Edits to a minibinder against a CaMKII association-domain protein

The target was a protein containing the association domain of calcium/calmodulin-dependent protein kinase II (CaMKII).

Target sequence: MKHLVLMCFFVFVLNHSTSEKVDQRAQKQEILHVTEQLLDAISCRDFENYTALCDPQLTAFEPEALGNLVRGIKFHKFYFDNASGSDGKVMNTHILNPHVHLLGEDAAYIAYTRLTQYVDKHGQFHTQQSEETRIWQRKGDPFKWQQLHFHRSSPNK

Starting binder sequence: MKLLSTSTQSRKVYSESDDKEYEITIRLELYDDGDSLYFESDILNVKDADGNDVSDLIIFPMA

Predicted complex (target, then binder):
Amino acid sequence: MKHLVLMCFFVFVLNHSTSEKVDQRAQKQEILHVTEQLLDAISCRDFENYTALCDPQLTAFEPEALGNLVRGIKFHKFYFDNASGSDGKVMNTHILNPHVHLLGEDAAYIAYTRLTQYVDKHGQFHTQQSEETRIWQRKGDPFKWQQLHFHRSSPNK
Amino acid sequence: MKLLSTSTQSRKVYSESDDKEYEITIRLELYDDGDSLYFESDILNVKDADGNDVSDLIIFPMA
């Protein structure tokens, strides 16, 4: 009787701890997945899917804004509208050394190096690197992850 | 919401991937929404060193 109760308690405690670690791993994988979806939308020039992954009040720092804080989605539409011709194609995008840090249950940040391989209009192959941090929050109806903020920097001066 | 001013800003940016210099021009609009002052910005164009509009080239993956 007492040994059975003790074994059930230990199994319950072990299962609870294991379930919590699995939930954290799964949530970190969700953040990596939505980041991959976002980068795929960028590579495919899919402004509709990009917008669906972003908070409407998204803020950003990125080099093309020349040091100004970007607010909203409109600034980013430039890339999707102007880079969609036959003159340049993204071949691959890689997320290197990603780190996901959970901020409670409904928020996280991810930091990583982004490598993009593309072919210019002259047929020349290029690799572009950026360092990126993106902040995600899940909210709303439907309840989903939305990008709140990102910082993208370039390694060149 | 009240638009207070509009201006433009240009800066030369070096691209290591193709060893070229580009000029990015943005428009800045200063707003007062009653609580704060803030800028909204838009990219107007990207030009190469010869002054050709190259906005349709992938110079840097953005966003």

All structures and binding effects described here were predicted by computation, and none was measured in a laboratory.

Round 1. The starting binder received Ile24→Thr and Leu57→Asp. Ile24, in its second strand, had rested against target Glu64, and Leu57, in a loop, against target Lys121. By the model, the variant was less likely to bind, so the starting design remained the current lead. No reliable pose emerged. Both edits made a hydrophobic contact polar, but their effects could not be separated.

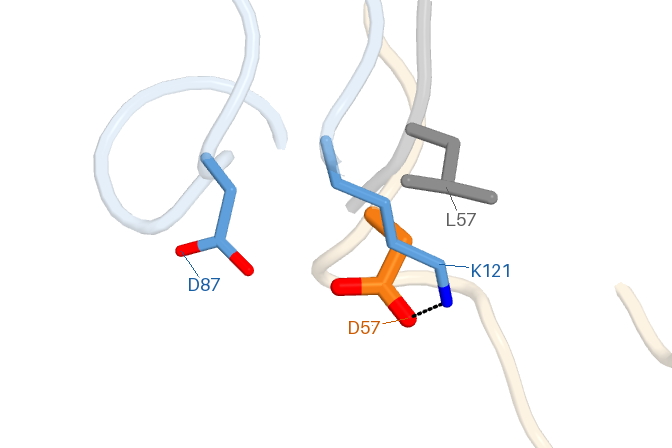
Leu57→Asp near target Asp87 and Lys121, with the old side chain in gray, the new one in orange and target residues in blue. Throughout, dashed lines are the polar contacts of just the one model drawn; some don't hold up in repeat predictions, and the text doesn't count them.

Round 2. Met62→Ile and Ala63→Asp altered the binder's C-terminus. Met62 had touched target Glu64 and Tyr79, and Ala63 target Ile42 and Tyr50, while their backbones hydrogen-bonded to target Glu62, Arg114 and Arg134. Predicted binding became less likely, and the variant could not be placed with confidence. A charge beside hydrophobic groups, or a branched residue constraining the bonded backbone, may have been responsible.

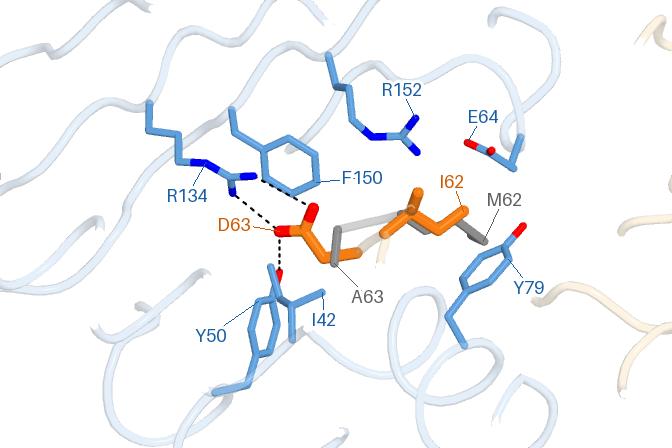
Met62→Ile and Ala63→Asp among target Ile42, Tyr50, Glu64, Tyr79 and Arg134.

Round 3. Ile26→Tyr and Ile59→Phe introduced aromatic rings. Ile26, in the second strand, had lain against target Leu66, while loop residue Ile59 only grazed target Tyr118. The model rated this binder less likely to bind than the current lead. Its pose was uncertain, so crowding by either ring remained a conjecture.

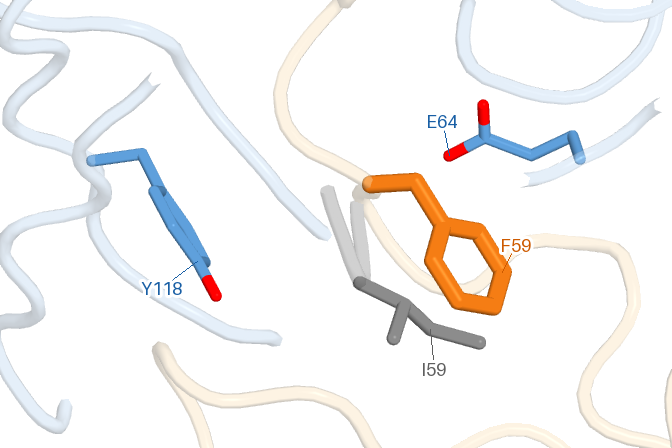
Ile59→Phe near target Glu64 and Tyr118, with the variant laid onto the earlier design's pose.

Round 4. The edits were Glu16→Val, Leu44→Met and Ile58→Arg. In the binder's loops, Glu16 had contacted target Asn156, and Ile58 had brushed target Arg45 and Ala83. Leu44, in the third strand, had no consistent partner. The combination was predicted to be less likely to bind and gave no dependable pose. An arginine near target Arg45 could have been repelled, though that edit was not tested alone.

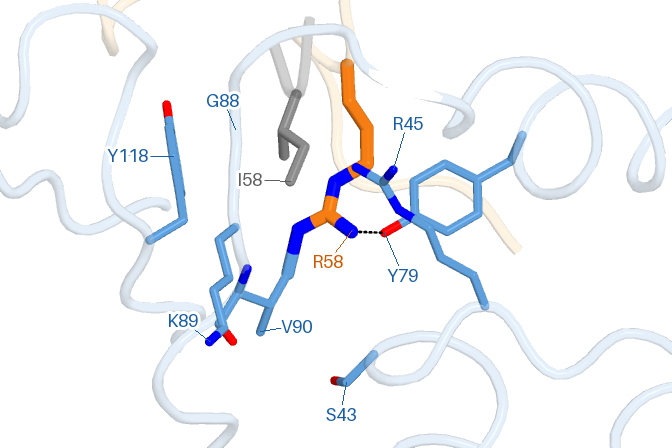
Ile58→Arg with target Ser43, Arg45, Tyr79, Lys89 and Tyr118.

Round 5. Val13→Leu lengthened a first-strand side chain that had only just reached target Leu66. By the model, this made the binder more likely to bind, and it became the current lead. Leu13 packed against target Pro63 as well as Leu66. The extra carbon probably closed a gap between hydrophobic surfaces.

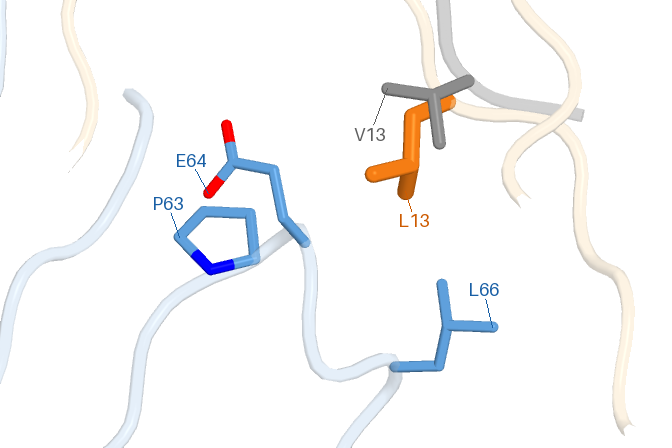
Val13→Leu beside target Pro63, Glu64 and Leu66.

Round 6. Leu13→Ala was paired with Ile58→Tyr. Leu13 had covered target Pro63 and Leu66, whereas Ile58 had marginal contact with target Tyr79 and Ala83. The pair was computed to be less likely to bind, and no trustworthy pose was found. Alanine was presumably too short to do the work of leucine, although the bulky tyrosine may also have contributed.

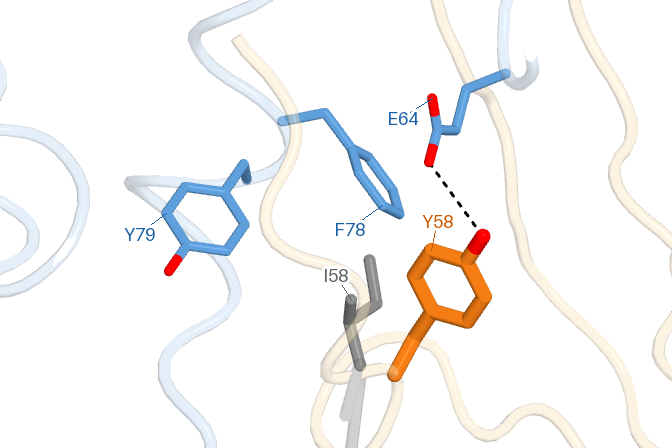
Ile58→Tyr near target Glu64, Phe78 and Tyr79.

Round 7. Glu16→Pro and Ser41→Val came next. Glu16 had been hydrogen-bonded to target Asn156, and Ser41, in the third strand, had sat against target Phe75. The variant was more likely to bind, by the model, and both edits were carried forward. Pro16 rested on target Pro155, and Val41 kept the contact with Phe75. Binder Met62 also reached that ring, while binder Gln9 and Ser17 lost their packing against target Leu66 and Gln128, respectively. Valine plausibly suited an aromatic neighbor better than serine did, and proline may have stiffened its loop.

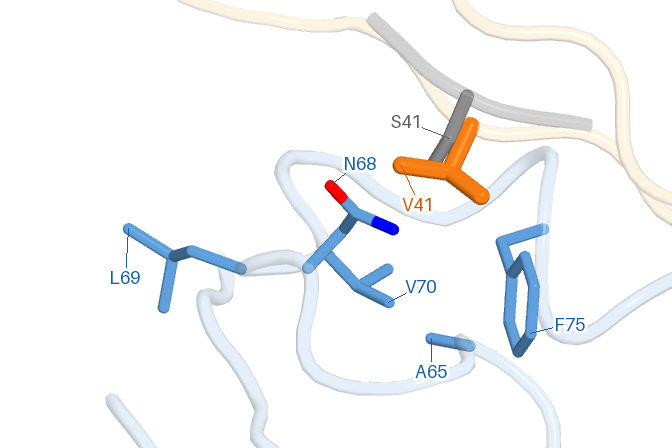
Ser41→Val among target Ala65, Asn68, Leu69, Val70 and Phe75.

Round 8. Arg11→Tyr, Ser55→Gln and Met62→Glu were applied together. First-strand Arg11 had leaned on target Leu66, and loop residue Ser55 on target Phe78. Met62 had contacted target Glu64, Phe75 and Tyr79, with a backbone hydrogen bond to Arg114. The model found binding far less likely and settled on no pose. A new negative charge among aromatic rings and near target Glu64 was one possible cause.

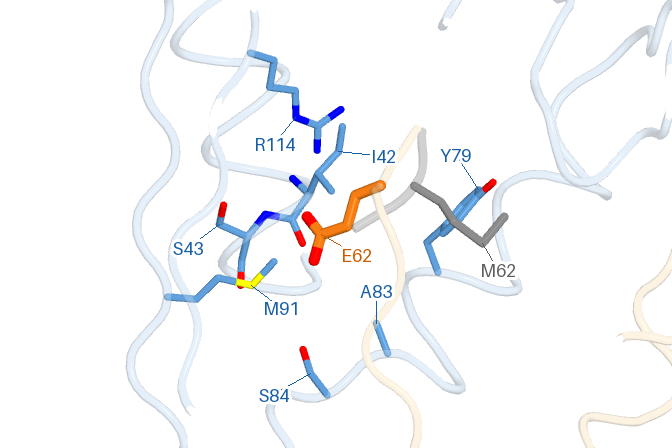
Met62→Glu with target Ile42, Tyr79, Met91 and Arg114.

Round 9. Ile26→Val and Ile58→Val each removed one carbon. Ile26 had packed against target Leu66, and Ile58 had skimmed target Arg45 and Ala83. Predicted to be more likely to bind, this variant became the current lead. Val26 still met target Leu66, Val58 had no persistent contact, and binder Val41 gained target Asn68 and Val70. The smaller side chains may have let the strands settle closer to the target.

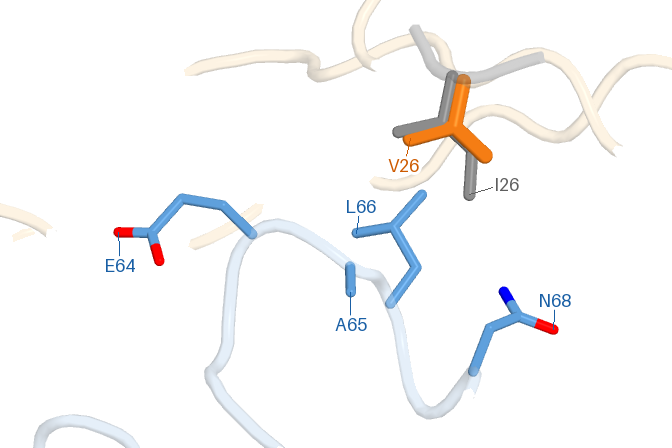
Ile26→Val beside target Glu64, Ala65, Leu66 and Asn68.

Round 10. Two loop edits were made, Ser17→Phe and Leu57→Asp. Ser17 had hydrogen-bonded to target Tyr118 and, through its backbone, to His126, and had packed against His126 and Gln128. Leu57 by then hardly touched target Lys121. The model judged the result more likely to bind, and both edits were kept. Phe17 lay across target Thr116, Tyr118 and Gln128, while Asp57 only brushed target Asn82. Binder Leu13 gained target Glu64, and binder Pro16 gained target Gln128. The ring's broad contact probably outweighed the lost hydrogen bonds. Asp57 was tolerated here, which cast suspicion on Ile24→Thr in round 1, although the background had changed.

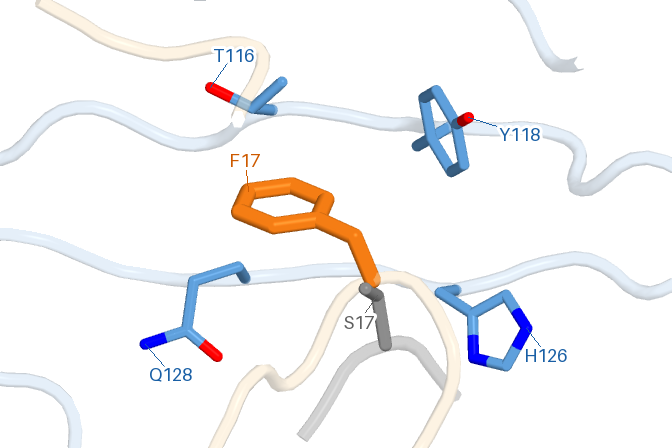
Ser17→Phe with target Thr116, Tyr118, His126 and Gln128, with the old binder laid onto the new pose.

Round 11. Ser10→Asp accompanied Ala63→Glu. Ser10, in the first strand, had been at the fringe of target Leu66. Ala63 had nestled against target Ile42, Tyr50 and Tyr79, its backbone bonded to Arg114 and Arg134. By the model, the variant was far less likely to bind. Asp10 remained peripheral, yet Glu63 formed a salt bridge with target Arg134 and a hydrogen bond to Tyr50, and reached His76 and Phe150 while losing Tyr79. These gains may not have repaid the cost of burying a charge, a reading consistent with Ala63→Asp in round 2. Neither acidic replacement of Ala63 was tested alone.

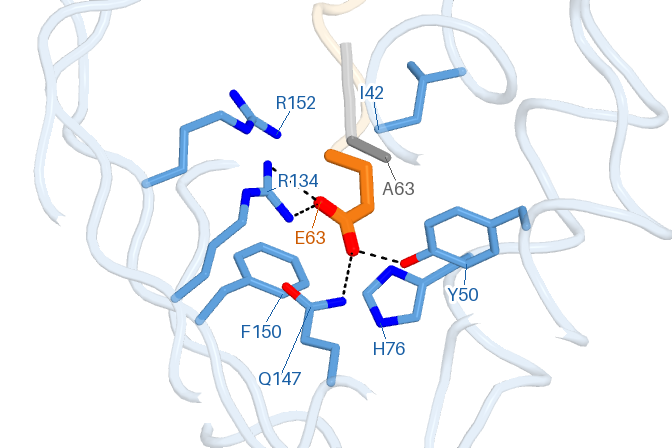
Ala63→Glu among target Ile42, Tyr50, His76, Arg134 and Phe150.

Round 12. Tyr14→Lys replaced a first-strand ring that had lain against target Lys157. This single edit left the binder far less likely to bind in the prediction. Lys14 found no stable partner. Binder Phe17 lost target Thr116 and binder Ile59 lost target Tyr118, although the backbone of binder Pro61 gained a hydrogen bond to target Arg152. The ring had probably offered a flat surface to the target lysine, which a second positive charge would tend to repel.

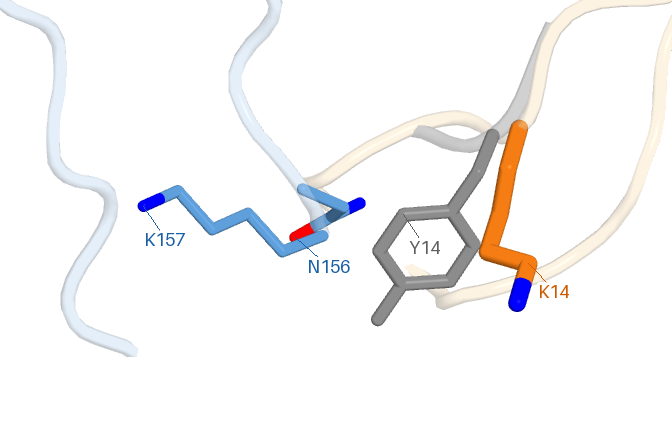
Tyr14→Lys beside target Asn156 and Lys157.

Round 13. Val58→Thr exchanged a methyl group for a hydroxyl at a loop position in faint contact with target Asn82 and Ala83. The model made this variant far less likely to bind. Thr58 still grazed target Asn82, and the contacts of binder Phe17 and Ile59 lost in round 12 disappeared here too. These small changes did not explain so large an effect.

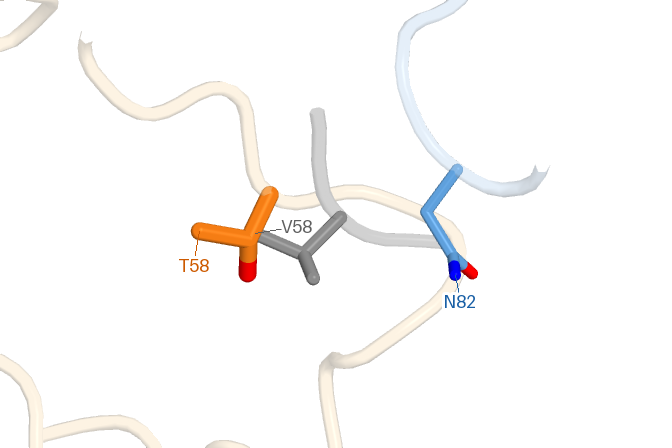
Val58→Thr beside target Asn82.

Round 14. Ile24→Thr was combined with Phe39→Pro. Ile24 had packed against target Glu64, while Phe39, in the third strand, had scarcely reached target Leu69 and Arg71. Binding was far less likely, according to the model, and no credible pose was obtained. Proline lacks the backbone NH used in strand pairing and may have disrupted the sheet. Threonine at position 24 had also now appeared in two variants that fell behind.

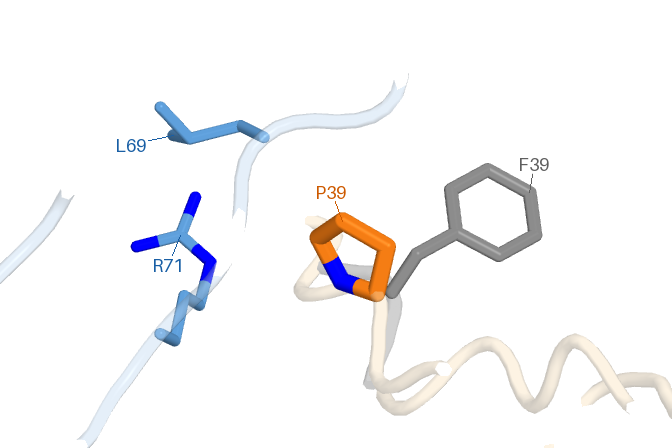
Phe39→Pro near target Leu69 and Arg71, with the variant laid onto the earlier design's pose.

Round 15. The edits were Gln9→Tyr and Val41→Ser. First-strand Gln9 had hydrogen-bonded to target Asn68, and Val41 had been seated against target Asn68, Val70 and Phe75. The resulting binder was predicted to be far less likely to bind, with an unresolved pose. Both edits altered partners of target Asn68, and losing either the hydrogen bond or the hydrophobic packing could have weakened that region.

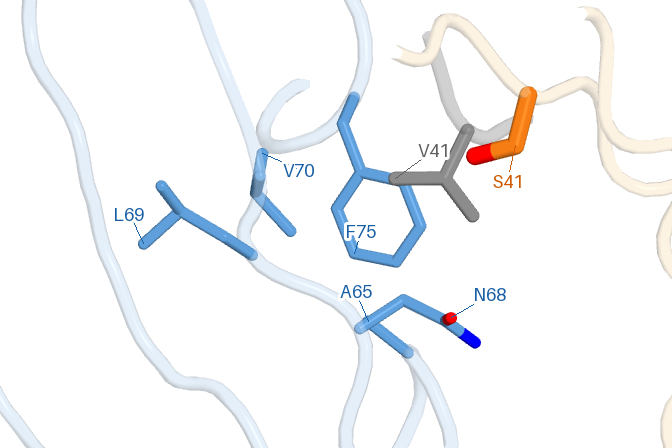
Val41→Ser among target Ala65, Asn68, Leu69, Val70 and Phe75, with the variant laid onto the earlier design's pose.

Round 16. Tyr38→Phe, Ser55→Thr and Met62→Phe were introduced together. Third-strand Tyr38 had rested on target Arg71, and Ser55 had barely met target Asn82. Met62 had contacted target Arg114, Thr116 and Arg152, with a backbone hydrogen bond to the last. This design was more likely to bind, by the model, and took over as the current lead. Phe38 retained target Arg71, while Phe62 packed against target Gln128 and Arg152 and bonded to Arg114 through its backbone. The backbones of binder Thr55 and Val58 hydrogen-bonded to target Asn82, which binder Ile59 also contacted, and that of binder Pro16 bonded to target Tyr118. Binder Phe17 gave up target Thr116 and Gln128, and Ile59 gave up target Tyr118. Better anchoring around target Asn82 may have driven the gain, but no single edit could be credited.

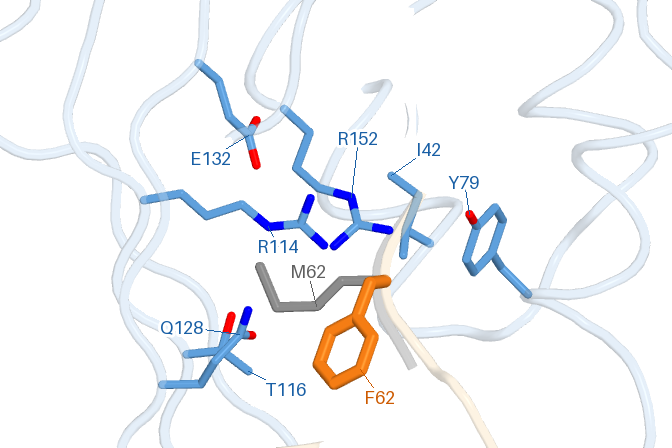
Met62→Phe with target Tyr79, Arg114, Thr116, Gln128 and Arg152.

Round 17. Val26→Ala was paired with Phe62→Tyr. Val26 had packed against target Leu66, and Phe62 against target Gln128 and Arg152, with its backbone bonded to Arg114. The model rated the pair far less likely to bind. Ala26 almost lost touch with target Leu66, whereas Tyr62 kept its predecessor's contacts and added target Tyr79. Binder Pro61 and Ala63 gained backbone hydrogen bonds, but binder Val41 lost target Asn68, and both backbone bonds to target Asn82 vanished. Alanine was probably too small, although a shift caused by the new hydroxyl could not be excluded.

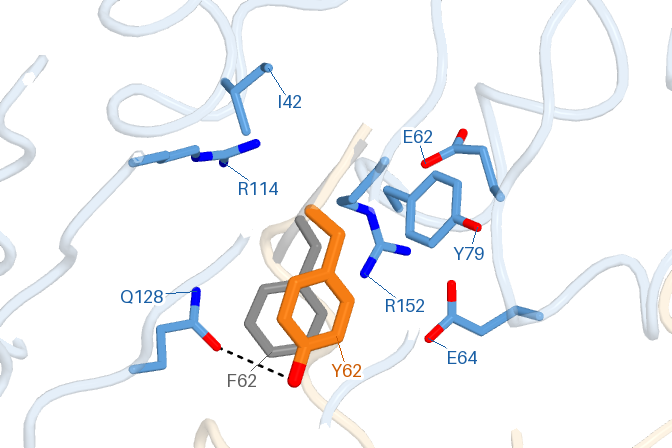
Phe62→Tyr with target Glu64, Tyr79, Arg114, Gln128 and Arg152.

The best design was that of round 16. By the model, it was far more likely to bind than the starting binder, and its interface was predicted with confidence. It carried Val13→Leu, Glu16→Pro, Ser17→Phe, Ile26→Val, Tyr38→Phe, Ser41→Val, Ser55→Thr, Leu57→Asp, Ile58→Val and Met62→Phe.

Final binder sequence: MKLLSTSTQSRKLYSPFDDKEYEITVRLELYDDGDSLFFEVDILNVKDADGNDVTDDVIFPFA

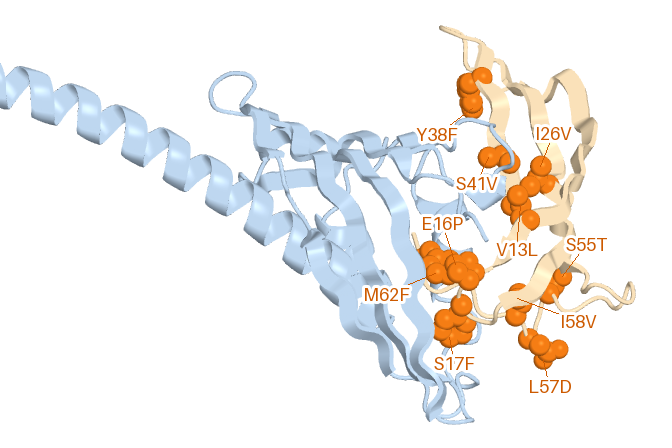
The whole final complex, with the target in pale blue, the binder in pale orange and side chains that differ from the start as orange spheres.

The predictions favored medium-sized hydrophobic side chains on the binder's strands. Leu13, Ile24 and Val26 covered target Glu64 and Leu66, while Val41, Ile43 and Val46 covered the surface around target Val70, Phe75 and Phe78. Polar support came from binder Gln9 bonding to target Asn68 and binder Asp42 pairing with target Lys74. At the edges, the predictions favored rings, with binder Tyr14 against target Lys157, Pro16 against target Pro155, Phe17 against target Tyr118 and Phe38 against target Arg71.

In the binder's tail, the favored arrangement had backbone bonds from Thr55 and Val58 to target Asn82, Phe62 against target Gln128 and Arg152, and a small terminal Ala63. That alanine fitted among target Ile42, Tyr50, Tyr79 and Phe80, its backbone held by Arg114 and Arg134.

The predictions most clearly disfavored lysine at binder position 14 and threonine at 58, each tested alone. On the weaker evidence of combined edits, they also argued against acidic side chains at 62 and 63, alanine at 13, alanine or tyrosine at 26, small polar residues at 24 and 41, bulky residues at 58 and proline within the third strand.